# Reading a minibinder interface on a DUF7683 protein

The surface our binder covers centers on an exposed β-strand of the target, a DUF7683 domain-containing protein from Gammaproteobacteria. Helices flank the strand, and an aromatic-rich loop lies nearby. The binder is a 68-residue minibinder. Every structure here is a prediction, and each verdict on binding is computed from those structures rather than measured.

Target sequence: MIQRYIRWYEKEGDAFIGEEPFYLSTIELQFIFSREANYPLLDCYQIDNDQKDNFVRILLHRFDLDKFDYFLESHEAKGYLHELWSENEVEQLFCLAGRGGEEARSQMEPDAELIWSISATSHYEAMEKYYQHMGWGYYASEFLVDRFPYDNK

Starting binder: MKLGELLERQTRLIGKKKGFSEEETQELLQLVLEDFKKQKFPDATVYTLPFESDDEFIFVNVMVKNEN

Co-folded model of the target and the binder:
Amino acid sequence: MIQRYIRWYEKEGDAFIGEEPFYLSTIELQFIFSREANYPLLDCYQIDNDQKDNFVRILLHRFDLDKFDYFLESHEAKGYLHELWSENEVEQLFCLAGRGGEEARSQMEPDAELIWSISATSHYEAMEKYYQHMGWGYYASEFLVDRFPYDNK
Amino acid sequence: MKLGELLERQTRLIGKKKGFSEEETQELLQLVLEDFKKQKFPDATVYTLPFESDDEFIFVNVMVKNEN
């Protein structure tokens, strides 16, 4: 799967300055960069005044275009496994696999079953996949924090 | 840890990383707290809850089927 980054560089000498990993869907990125459907945005793309406001609005990223050049860059990533557990055909729990979600899962009944799993680079991406799997349409969230990688490094 | 405390802690961490003033951080926190804590579908309700376990911040999502 794909991890997206905002990366910025000095204008003079092109030195790397910093990066911020994030999640936006390919559809969201196609809208920001005015690209057609099926354009995967896997190369390096400059973020200038035409695109900047969308990144500010959605991710609250702060730009200093007088000092730096900013780019959308993308790399393959393994992501984080998330598990969907079902209890009594009435309740489900969806969260990180392994140690991250173990305490939450320990509160389920002993007969709960793992029924699905998916890898994602953020909670937001995981929820989009979960909602698609369930047929619920959009995951609607204003949780800014769920668009960033988990803070567990 | 209470839901509100977890949301506040993560919001302040993000505000600090982005160089926000206290006022900007409070505006962000208010938006996050007014954000959708649950989403209803015809057949189910999904709750999205921040959760801290063992040095990790995660989200736990609970779906409950609606009664017909």

At the start, binder N61, M63 and K65, on its third strand, pair backbone to backbone with target F94, Q92 and V90. Binder Q39 and F41 meet target Y131, while binder F51 rests against the helix carrying target E103 and A104. Each mutant is built from the working design, the best so far, and compared with it.

## 1. F51N and M63R

We try F51N with M63R, and predicted binding drops. Binder F51 had covered target E103 and A104, while M63 lay against target Q92 and W136. The mutant yields no reliable pose, so its contacts cannot be read. Replacing a broad ring with a small amide may cost buried surface, but either mutation could be responsible. Neither is kept.

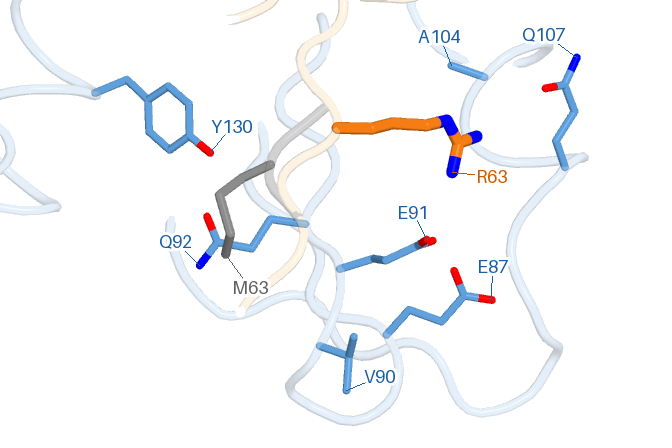
M63R near target V90, E91 and Q92, with the old side chain in gray, the new one in orange and target residues in blue. In every panel, a dashed line is a polar contact in that particular model; the text follows the consensus of the predictions, so the two can differ.

## 2. D35S and I58F

Evaluated together, D35S and I58F help binding in the model. On the binder's second helix, D35 had hydrogen-bonded to the backbone of target E142, whereas S35 only grazes F143. On the third strand, I58 touched target L96 and Y150, and F58 settles against G100.

Glycine leaves room for a flat ring, and losing an acid beside E142 may ease repulsion, so either could contribute. Both enter the working design.

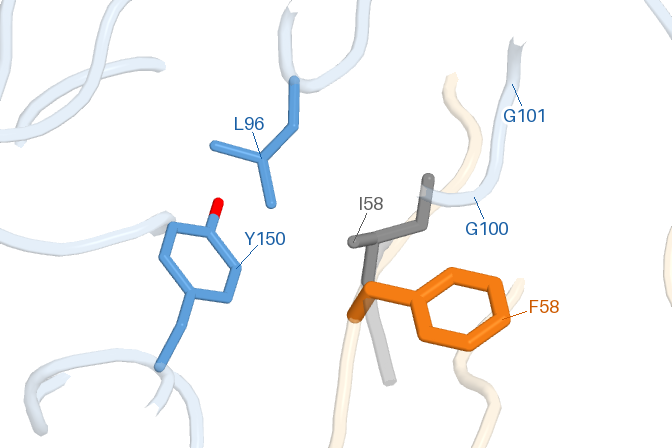
I58F with target L96, G100, G101 and Y150.

## 3. E5K and M63R

E5K with M63R is predicted to strengthen binding. Binder E5, in the first helix, had no stable partner, but K5 and its neighbor L6 make backbone hydrogen bonds to target E91. R63 preserves methionine's contacts with target Q92 and W136 and adds hydrogen bonds to the backbone of E89 and V90.

Positive charge plausibly suits this acidic stretch, though the credit cannot be divided. Both mutations are carried forward. Arginine's acceptability here also makes F51N the likelier problem in mutant 1.

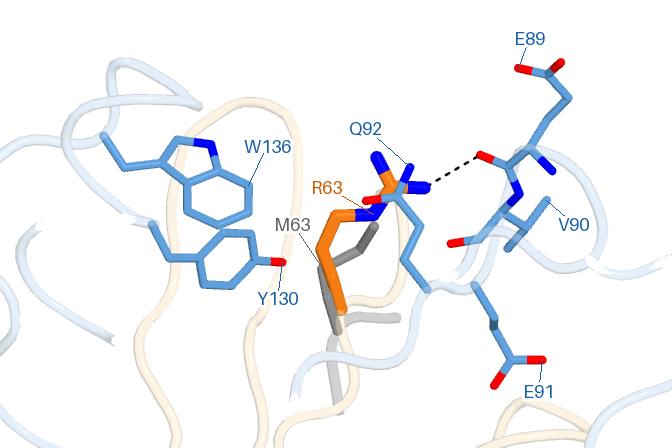
M63R with target E89, V90, Q92 and W136.

## 4. F59Y and R63M

With F59Y and R63M, modelled binding falls sharply. Binder Y59 still meets target H123 and D146 and also reaches Y150. M63 gives up arginine's hydrogen bonds to target E89 and V90, and binder K5 and L6 lose their hold on E91. The added hydroxyl may be awkward to accommodate, but this pair cannot establish that. The working design stands.

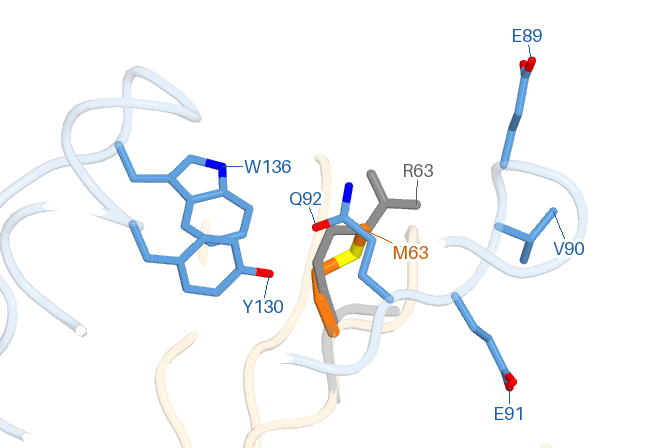
R63M with target E89, V90, Q92 and W136.

## 5. Q39M and F58L

Testing Q39M with F58L shows a large loss of predicted binding. Q39, on the binder's first strand, had hydrogen-bonded to target Y131 and the backbone of Y138 and A140, while F58 covered G100. No trustworthy pose emerges. Methionine cannot reproduce an amide's hydrogen bonds and leucine lacks the flat ring, so both are suspects. We discard the pair.

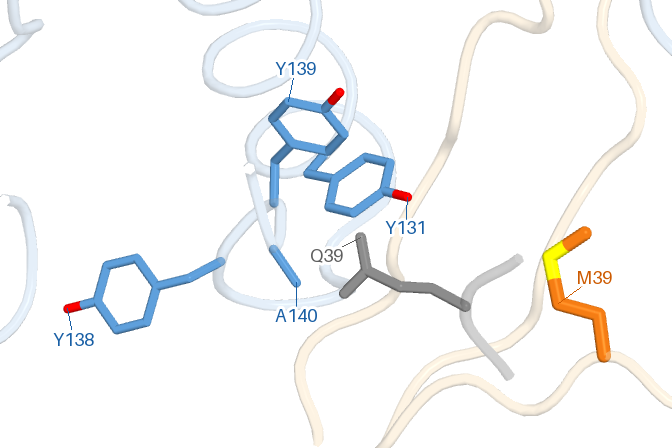
Q39M laid onto the earlier design's pose, with target Y131, Y138, Y139 and A140.

## 6. Q39M and F41L

Q39M with F41L is predicted to weaken binding. Binder M39 still touches target Y131 but loses glutamine's hydrogen bonds and its contact with the Y138–A140 loop. Binder L41 keeps phenylalanine's partners, target Y131 and W136. The visible damage points toward position 39, although a smaller side chain at 41 may also cost something. Neither is adopted.

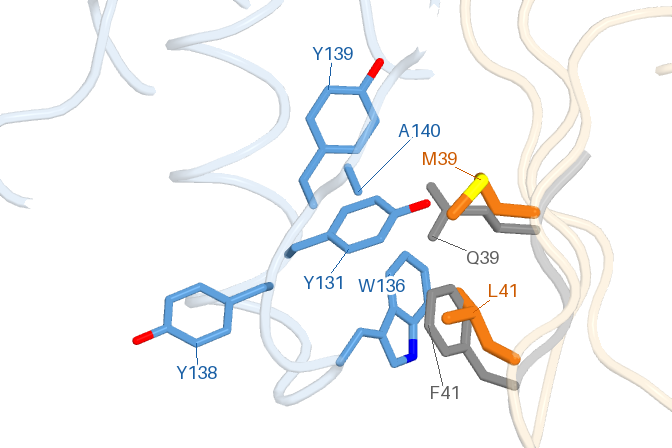
Q39M and F41L with target Y131, W136 and Y138–A140.

## 7. Q39S and A44G

We try Q39S with A44G, and computed binding drops steeply. The complex cannot be placed with confidence. Serine is polar but probably too short to span target Y131 and the loop backbone as binder Q39 does. Binder A44 only brushed target W136, yet glycine could loosen the binder's second strand. The working design is unchanged.

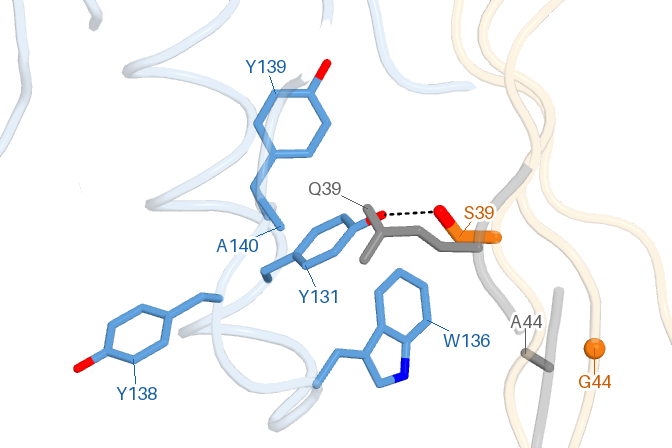
Q39S and A44G with target Y131, W136 and Y138–A140.

## 8. L7M and E56D

Evaluated as a pair, L7M and E56D badly hurt predicted binding. Binder L7 had offered a backbone hydrogen bond to target E91, and binder E56 formed a salt bridge with R99. No dependable pose remains to inspect. Aspartate keeps the charge with less reach, while methionine might shift the first helix. Both substitutions look conservative, yet we must set the mutant aside.

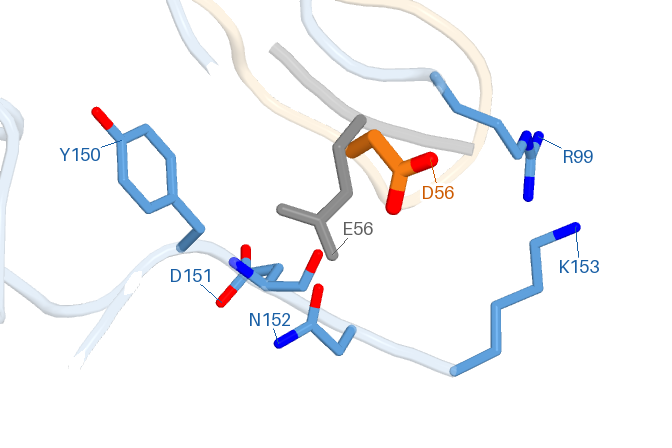
E56D with target R99 and Y150–K153.

## 9. F58R and V60G

F58R with V60G is predicted to weaken binding greatly. Binder F58 had rested on target G100, and V60 against L93 and A104. The model finds no convincing arrangement for the mutant. Arginine puts positive charge near target R99, while glycine removes nonpolar bulk and favors strands poorly. Either could disrupt the pairing, and neither is retained.

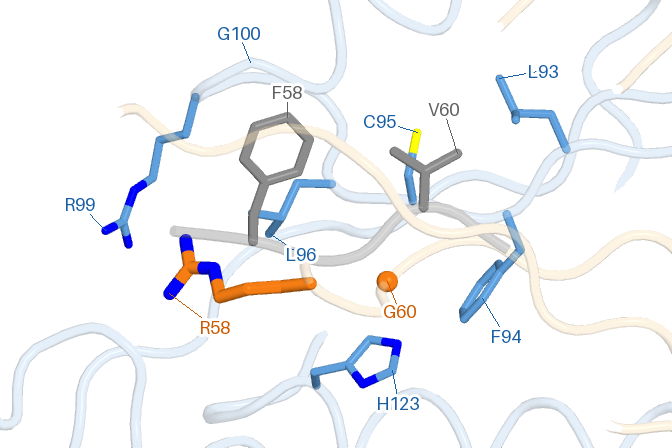
F58R and V60G laid onto the earlier design's pose, with target L93–L96, R99 and G100.

## 10. Q10I

We try Q10I alone, and predicted binding rises. Q10, in the binder's first helix, touched target L93 and A104 and hydrogen-bonded to the A104 backbone. I10 gives up that bond and nestles against L93 and Q107. Binder L6 also reaches Q107, and binder S53 gains a hydrogen bond to target E103.

A nonpolar side chain beside L93 seems worth more than the lost polar contact. I10 joins the working design.

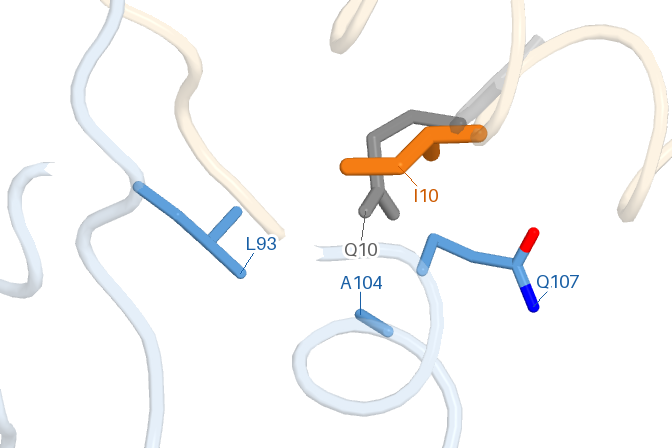
Q10I with target L93, A104 and Q107.

## 11. K17E and E52Y

Together, K17E and E52Y hurt binding in the model. Binder K17 had formed a salt bridge with target E103, so E17 sets like charges side by side. Binder E52 hardly reached E103, and Y52 finds no lasting partner. The S53 hydrogen bond to E103 also disappears. Charge reversal is the natural explanation, though it is not isolated. We keep the working design.

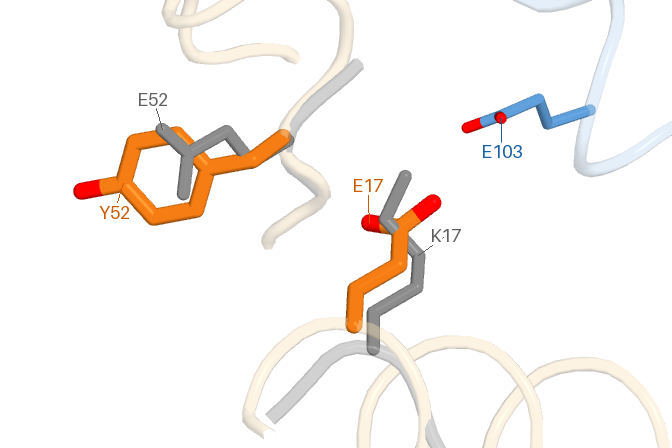
K17E and E52Y with target E103.

## 12. R9F

R9F is predicted to weaken binding severely. From the first helix, binder R9 formed salt bridges with target E87 and E109 and hydrogen-bonded to the Q107 backbone. F9 instead leans on E103 and Q107, and binder Q39 loses its grip on the Y138–A140 loop. Nonpolar contact apparently cannot replace the charge pairing, even right beside I10. R9 stays.

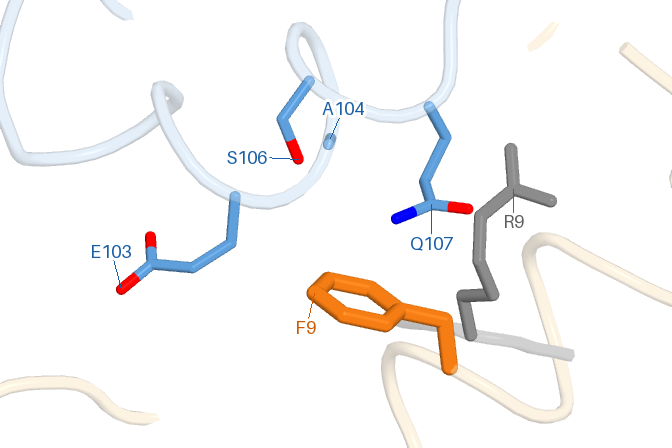
R9F with target E103, A104, S106 and Q107, showing the old binder laid onto the new pose.

## 13. N61K and R63Y

With N61K and R63Y, modelled binding drops a long way. Binder K61 gains a salt bridge to target E142 but loses asparagine's side-chain hydrogen bonds to H123 and the F94 backbone. Binder Y63 adds contact with target E91 and M134 but forfeits the bonds to E89 and V90. Backbone pairing survives at both positions, suggesting that side-chain fit matters too. The pair is dropped.

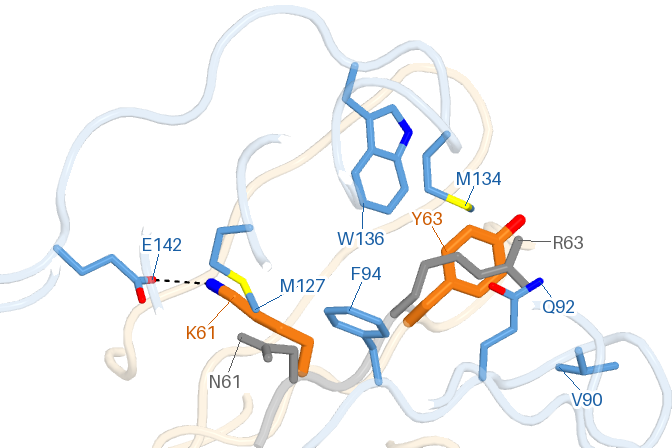
N61K and R63Y with target V90, Q92, F94, M127, W136 and E142.

## 14. N61A

Evaluated alone, N61A hurts predicted binding. Binder A61 still pairs with the target F94 backbone and touches M127, but the side-chain hydrogen bonds to F94 and H123 are gone. Lysine lost the same bonds, supporting the inference that a short amide suits this site. N61 remains.

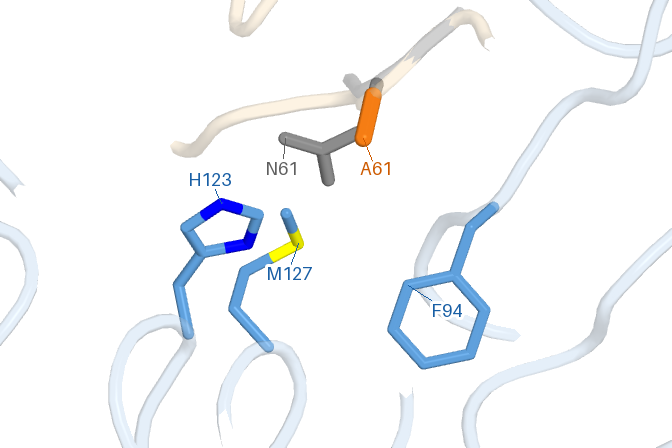
N61A with target F94, H123 and M127.

## 15. F58I and R63M

F58I with R63M is predicted to leave binding about the same. Binder I58 keeps target L96 but loses G100. M63 retains Q92 and W136 without the hydrogen bonds to E89 and V90.

Those lost contacts do not explain the even result. Unless the mutations offset each other, neither F58 nor R63 is essential, which shifts suspicion toward F59Y in mutant 4. The working design keeps F58 and R63.

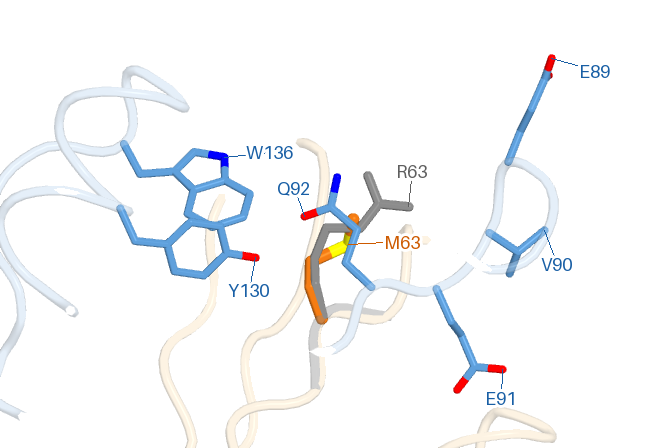
R63M with target E89, V90, Q92 and W136.

## 16. I10Q and F41Y

We try I10Q with F41Y, and predicted binding falls heavily. Binder Q10 regains its hydrogen bond to target A104 but leaves Q107. Binder Y41 still meets target Y131 and W136, while Q39 loses its bond to Y138. Undoing Q10I probably explains part of the loss, and its size hints that the new hydroxyl costs something too. Neither is kept.

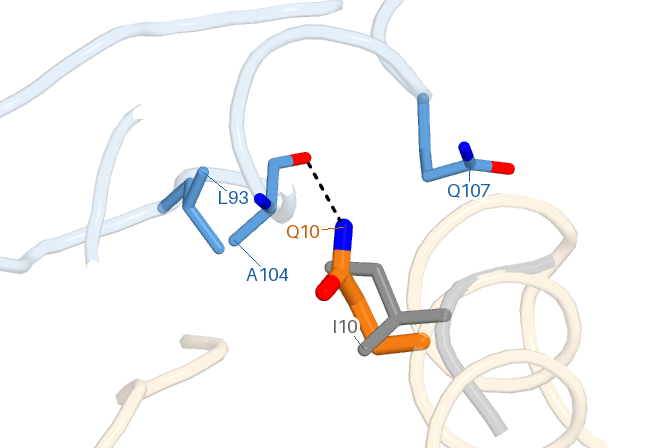
I10Q with target L93, A104 and Q107.

## What this target wants

The best design is mutant 10, carrying E5K, Q10I, D35S, I58F and M63R. It is predicted to bind far better than the start, with a confidently modelled interface.

Final binder: MKLGKLLERITRLIGKKKGFSEEETQELLQLVLESFKKQKFPDATVYTLPFESDDEFFFVNVRVKNEN

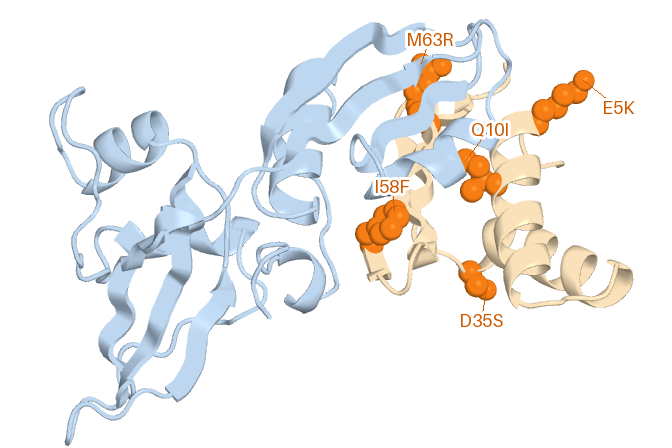
The final complex, with the target in pale blue, the binder in pale orange and side chains that differ from the start as orange spheres.

The predictions favor a binder strand paired along target V90–F94, with side chains matched to their surroundings. Single mutations give the firmest guidance: arginine at binder 9 for target E87 and E109, nonpolar isoleucine at 10 beside L93, and asparagine at 61 to hydrogen-bond with F94 and H123.

Paired mutations more tentatively favor glutamine at binder 39 for target Y131 and the adjoining loop, lysine at 17 opposite E103, and phenylalanine at 41, 51 and 59. K5 and S35 arrive in favorable pairs but are never tested alone. Position 58 appears to accept phenylalanine or isoleucine, and 63 arginine or methionine.

The models argue against placing an acid opposite target E103 or trading well-placed polar groups for nonpolar ones. They also suggest caution with glycine in the binder's strands and with added hydroxyls on its interface rings.